# Refining a minibinder against a DUF3006 protein

The starting design was a 64-residue minibinder that laid its β-sheet against a DUF3006 domain-containing protein from Thermotogota. Every structure and binding effect described here was computed, not measured.

Target: MSDCEKLLEKIAERFGCKVWVCEKIGKRISHIPGLKAGEERFLPPMVGFEDEKYVVFVQADEMSDQLKDMCEKVIECVRSDRKDRTPPRKGDS

Starting design: NPKMKKKKLSKKEVKKAKKELASYDDAYEAILEPGGYVVFLVRKKGKRYLYVFDKNKNLWYYQP

In silico complex, binder last:
Amino acid sequence: MSDCEKLLEKIAERFGCKVWVCEKIGKRISHIPGLKAGEERFLPPMVGFEDEKYVVFVQADEMSDQLKDMCEKVIECVRSDRKDRTPPRKGDS
Amino acid sequence: NPKMKKKKLSKKEVKKAKKELASYDDAYEAILEPGGYVVFLVRKKGKRYLYVFDKNKNLWYYQP
């Protein structure tokens, strides 16, 4: 399990939320395979944090400052992990 | 805590609303699984708007 996946699991457990990390590609935002955690909630997804390349969506009862900070840390993790890699694999969906 | 408004739509209204939102220059579309949420992230005049379609034909939206 990658460090970013571990961080996502921690967020889901600590805040009782569902979280996804997605990538902005053109006019689409695509979920990054494997980068999600937590059980589905019956709440509309909200934005926890976003930058030029990524968006973190969250289903939570409230969007605390601590949750937003952790979502930012997830994006920092993803940016660090992917800067040393080839473009994301798309063939398998 | 942000307050999302909720509006029930017909099947036809869902298709029309999604098509309209997709036509905005500053709109991004995401499909989130599980749950089947279709999310539009829209920027208008520096403000961020969120529109969420669930699988029960509800439209959830945030007005900042």

The binder's second strand paired with the target through backbone hydrogen bonds from E29 to target K27 and I29. Binder L32 and V39 met target F57, with L32 also reaching target W20 and P45. Binder Y37, V52 and W60 gathered around the target loop containing P44, while binder R48 formed a salt bridge with target E50.

Each round made one change to the baseline, the best design up to that point. Below, residues belong to the binder unless marked as the target's.

## 1. P64→V

P64→V was predicted to stabilize the complex. The C-terminal proline had no steady contact, whereas valine rested against target V47, plausibly extending the hydrophobic interface. Elsewhere, L41 reached target V55, though Y24 lost its backbone hydrogen bond to target K27. V64 entered the baseline.

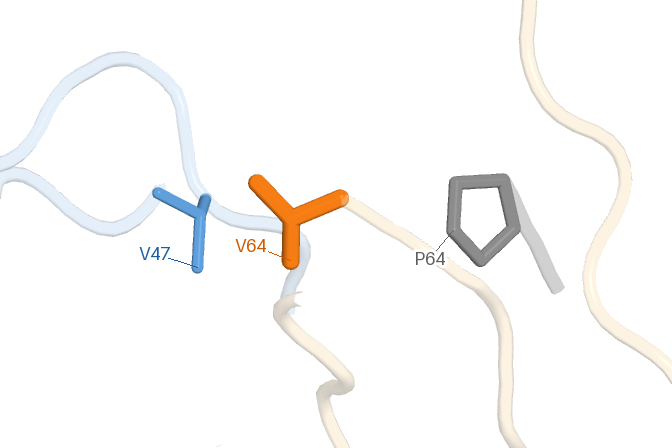
P64→V beside target V47, with the old binder laid onto the new pose (old side chain gray, new one orange, target residues blue). Dashes in these pictures mark polar contacts in a single prediction; some don't hold up in repeat predictions, and the text doesn't count them.

## 2. N1→Y

At the other terminus, N1→Y gave a predicted loss and was dropped. Asparagine had touched target E62 and M63, hydrogen-bonding to the latter's backbone. Tyrosine instead met target M46 and D61 and bonded to the backbone of target A60, apparently a poorer arrangement.

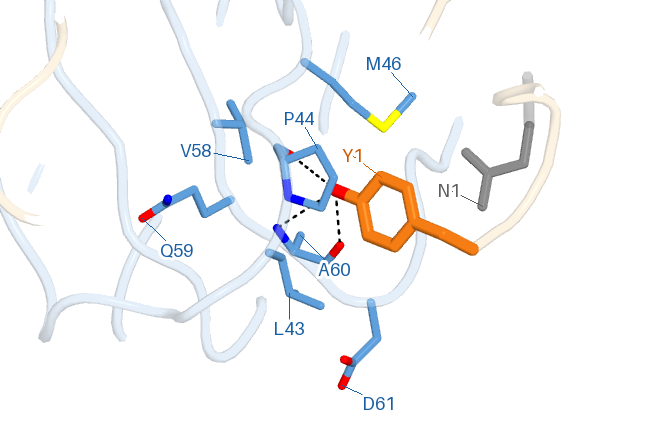
N1→Y near target M46, A60 and D61, with the old binder laid onto the new pose.

## 3. L50→V

L50→V was computed to be unfavorable, so leucine stayed. From the fourth strand it had packed against target M46 and V47. The shorter valine only grazed target V47, and V64 lost its contact there too, suggesting that this patch needed leucine's reach.

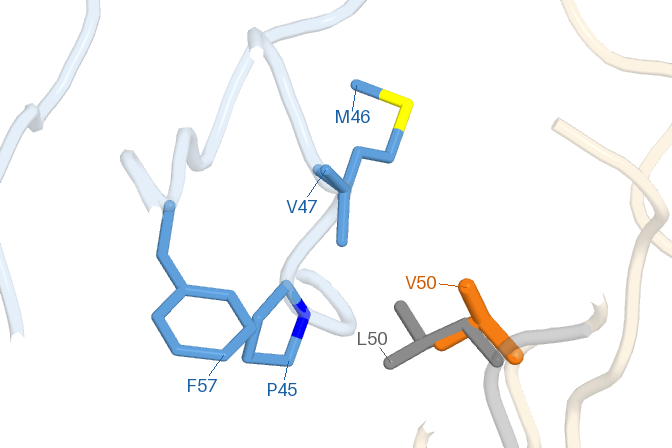
L50→V with target P45, M46, V47 and F57.

## 4. W60→Y

W60→Y made no appreciable difference to predicted stability. Either ring lay against target P44 from the fifth strand. Aromatic faces often pair well with proline, and the smaller one seemed sufficient. The baseline kept tryptophan.

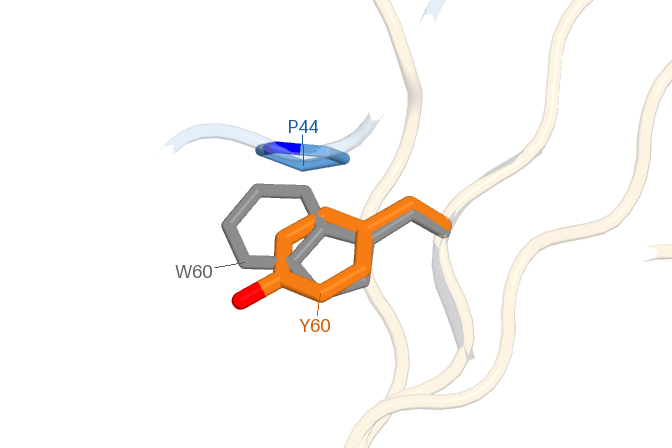
W60→Y beside target P44.

## 5. L32→F

L32→F brought a predicted gain and was carried forward. In the baseline, this second-strand leucine touched target W20 and P45. Phenylalanine kept both and added target H31 and F57, so its broad ring probably filled this aromatic patch more fully. Y24 also regained its backbone hydrogen bond to target K27.

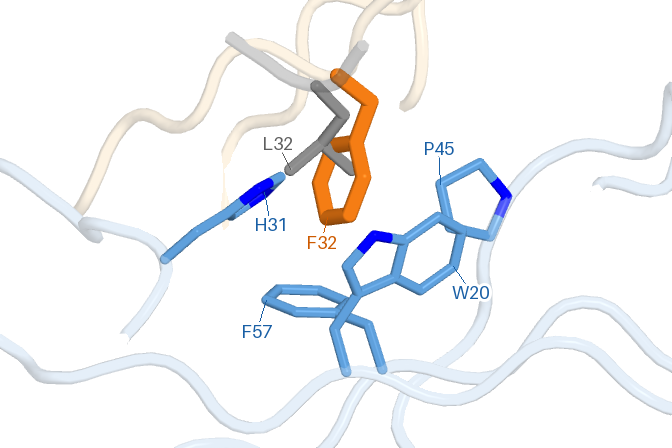
L32→F among target W20, H31, P45 and F57.

## 6. Y62→F

Y62→F was predicted to destabilize the complex and was set aside. The fifth-strand ring still lay on target M46, but without its hydroxyl it could not hydrogen-bond to the backbone of target V47. That missing bond was the likeliest cause, although N1 also let go of target M63.

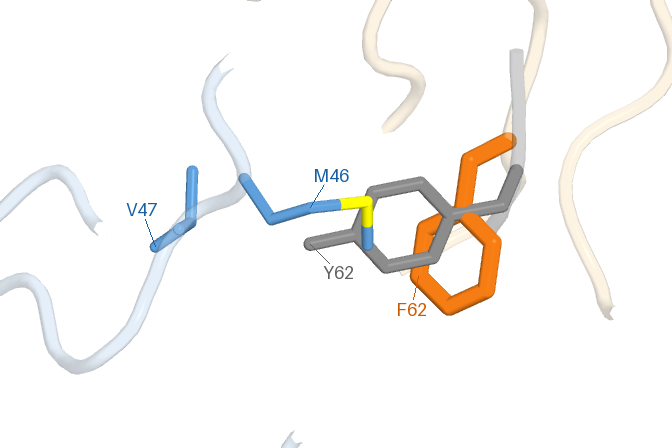
Y62→F beside target M46 and V47.

## 7. P2→Y

The computed effect of P2→Y was neutral. Proline in the N-terminal loop had only brushed target M63 and K68, and tyrosine found no lasting partner, so little seemed at stake. Proline remained.

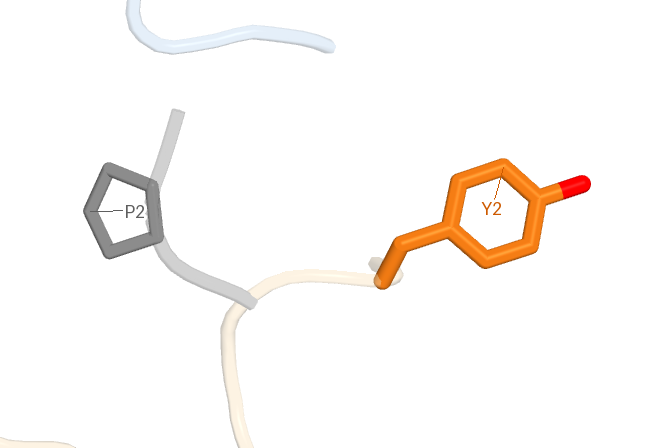
P2→Y, with the old binder laid onto the new pose and no target residue close enough to draw.

## 8. V39→L

V39→L left predicted stability about level and was not adopted. This third-strand position kept its contact with target F57 and added target P45. Meanwhile, M4 lost target M46 and F32 lost target H31, which may have offset the extra packing.

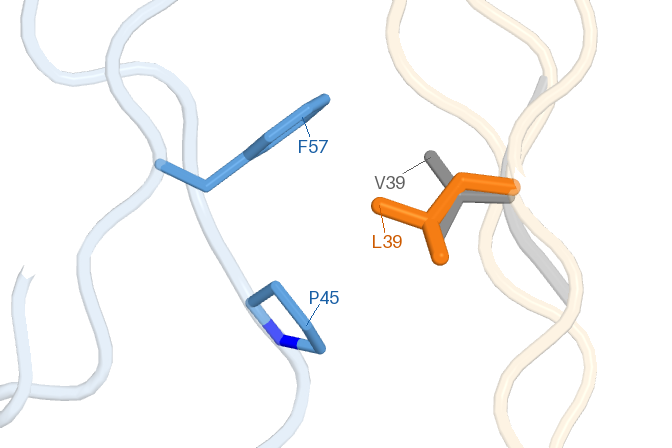
V39→L with target P45 and F57.

## 9. L41→F

L41→F was computed to be neutral, and leucine was retained. On the third strand, phenylalanine preserved contacts with target I29 and V55 and added target V47 and E50. However, V39 parted from target F57 and F32 shifted partners, so the larger ring appeared to redistribute packing without improving it.

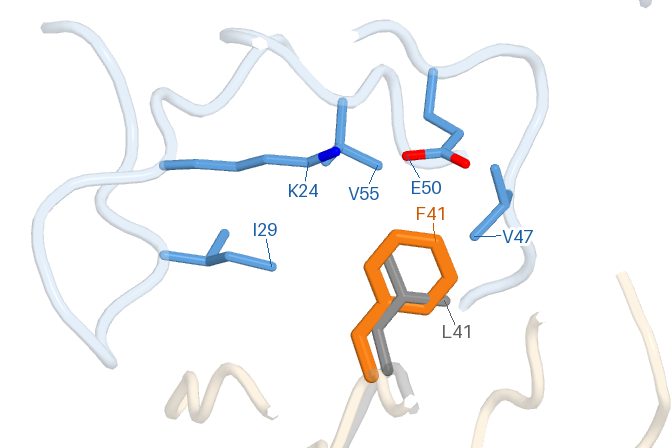
L41→F among target K24, I29, V47, E50 and V55.

## 10. V39→K

V39→K produced a large predicted loss and was discarded. Valine had rested on target F57, but the lysine variant could not be placed reliably, leaving its contacts unknown. Burying a charge on a hydrophobic surface is costly, which could explain why leucine was tolerated here and lysine was not.

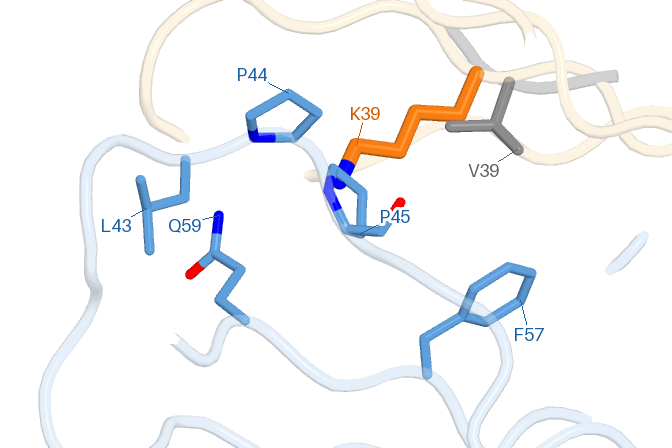
V39→K, laid onto the earlier design's pose, near target L43, P44, P45, F57 and Q59.

## 11. S23→K

Predicted stability hardly moved with S23→K. Neither residue made steady contact from this helix position, so the added charge could presumably stay in water. Y24 lost its backbone hydrogen bond to target K27 at no evident cost. Serine stayed.

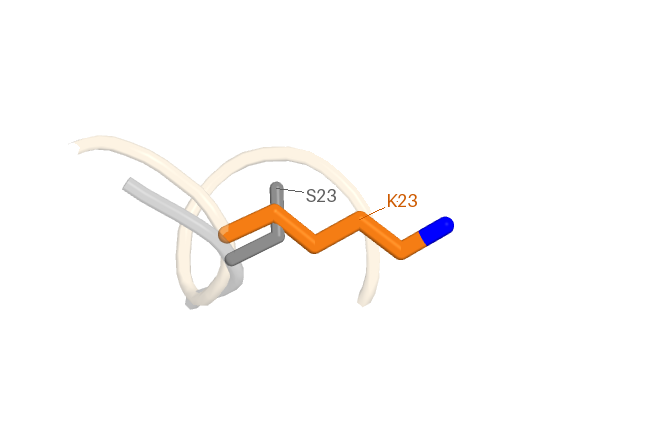
S23→K, with no target residue near enough to show.

## 12. L50→M

L50→M was computed to be unfavorable and was not kept. Methionine held leucine's contacts with target M46 and V47 and added target P45 and F57, so those contacts did not explain the result. One possibility was the cost of fixing a more flexible side chain in place.

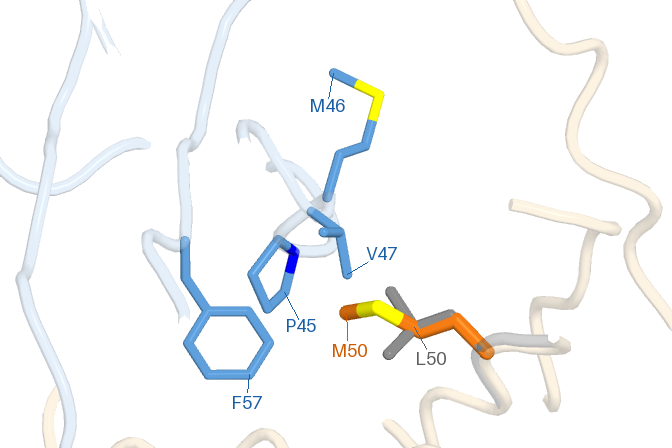
L50→M with target P45, M46, V47 and F57.

## 13. R48→G

A predicted loss followed R48→G, leaving arginine in the baseline. Glycine removed a close approach to the like-charged target K24, but also the salt bridge and packing with target E50. R43 formed a replacement bridge, apparently not enough to compensate. Glycine may also have loosened the fourth strand.

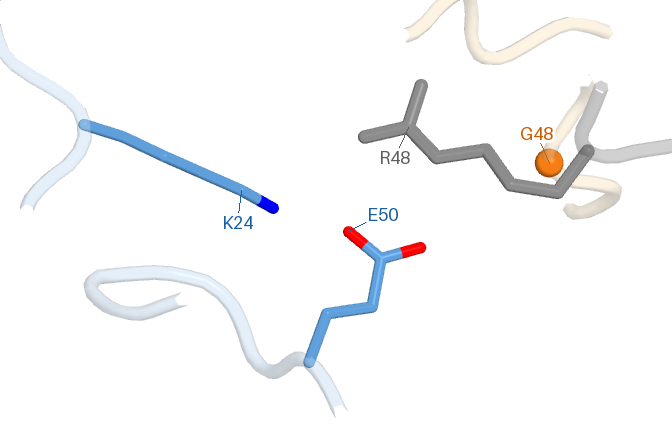
R48→G near target K24 and E50.

## 14. M4→V

M4→V was neutral in the prediction and was passed over. The loop methionine had lain against target P44 and M46, while valine only skimmed the latter. Either that packing mattered little, or new contacts, such as those of P34 and Y37 with target F42, made up for it.

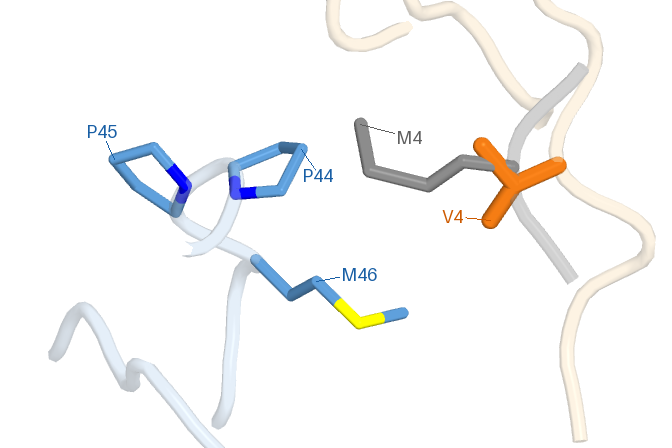
M4→V beside target P44, P45 and M46.

## 15. Y37→V

Y37→V yielded neither a predicted gain nor a loss. The third-strand tyrosine had covered target L43, P44 and P45 and hydrogen-bonded to the backbone of target L43, whereas valine scarcely reached target P45. The contacts did not readily explain this tolerance. Tyrosine remained.

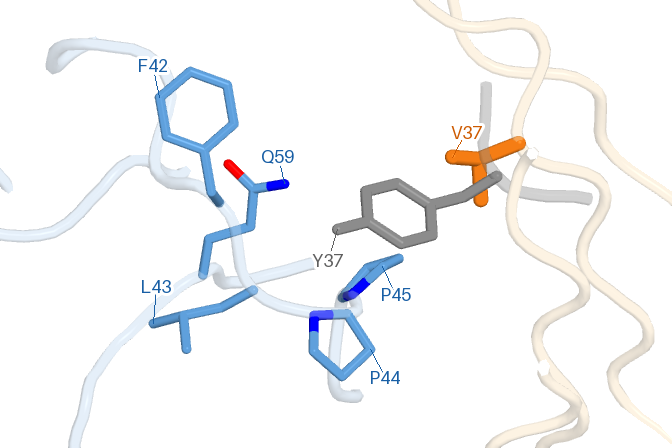
Y37→V with target F42, L43, P44, P45 and Q59.

## 16. A30→L

A30→L was predicted to destabilize the complex strongly, so alanine stayed. Leucine kept the contact with target I29 and added target F57, while Y24 lost its backbone hydrogen bond. That bond had been dispensable in round 11, so crowding beside the strand pairing at E29 seemed a likelier cause, though the contacts did not establish it.

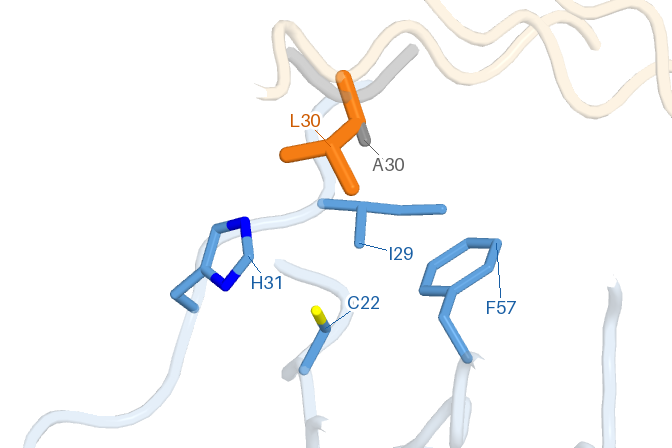
A30→L among target C22, I29, H31 and F57.

## 17. L41→K

L41→K was computed to be highly unfavorable and was rejected. Leucine had nestled against target I29 and V55, and no trustworthy binding arrangement emerged with lysine. Since phenylalanine had been tolerated, charge against this nonpolar patch was a more probable cause than size.

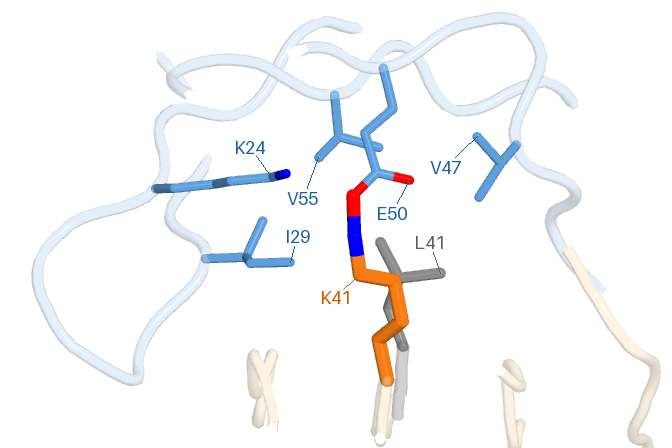
L41→K with target K24, I29, V47, E50 and V55.

## 18. A27→S

A27→S was predicted to stabilize the complex and joined the baseline. Both side chains merely brushed target K27 from the second strand, offering no local explanation. Farther away, F32 traded target H31 for C22, Y37 gained a hydrogen bond to the backbone of target F42, and N1 moved its bond from target M63 to S64. Similar F32 and Y37 shifts had appeared in neutral rounds, so the cause remained uncertain.

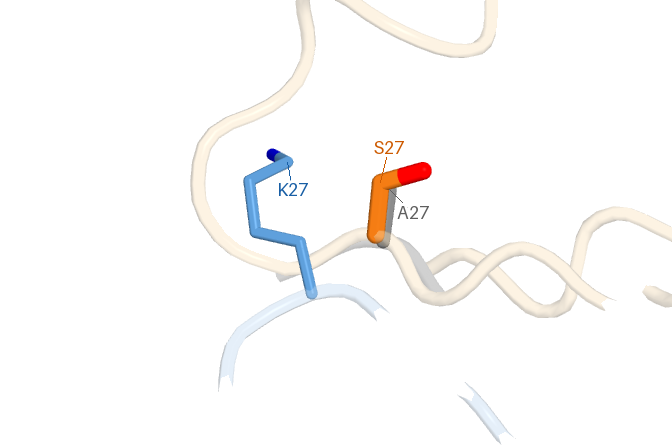
A27→S beside target K27.

## The final design

The best design carried A27→S + L32→F + P64→V. Together these gave a large predicted gain over the start, with a confidently modelled interface.

Final design: NPKMKKKKLSKKEVKKAKKELASYDDSYEAIFEPGGYVVFLVRKKGKRYLYVFDKNKNLWYYQV

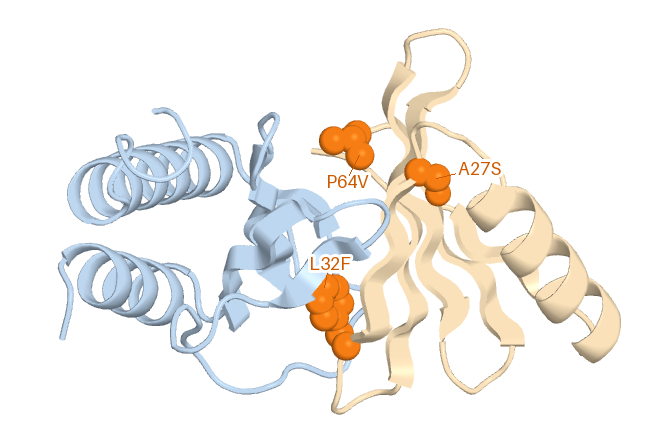
The whole final complex, with the target pale blue, the binder pale orange and the changed side chains S27, F32 and V64 as orange spheres.

## What this target wants from a binder

The predictions favored a paired strand backed by well-fitted hydrophobic side chains. The E29 backbone paired with target K27 and I29, next to a small alanine at position 30. Position 32 did better with an aromatic ring against target W20 and F57. Positions 39 and 41 suited nonpolar residues, with some latitude in size. Around target M46 and V47, leucine was preferred at 50 and valine at 64.

The favored polar contacts came from tyrosine at 62, bonding to the backbone of target V47, arginine at 48, bridging to target E50, and asparagine at 1. Serine was preferred at 27 for unclear reasons, while positions 2, 4, 23, 37 and 60 tolerated the replacements tried.

The predictions argued most strongly against lysine at 39 or 41 and leucine's bulk at 30, and also against removing the hydroxyl at 62 or the side chain at 48. Throughout, they appeared to favor a side chain that fitted its patch over one that simply touched more of the target.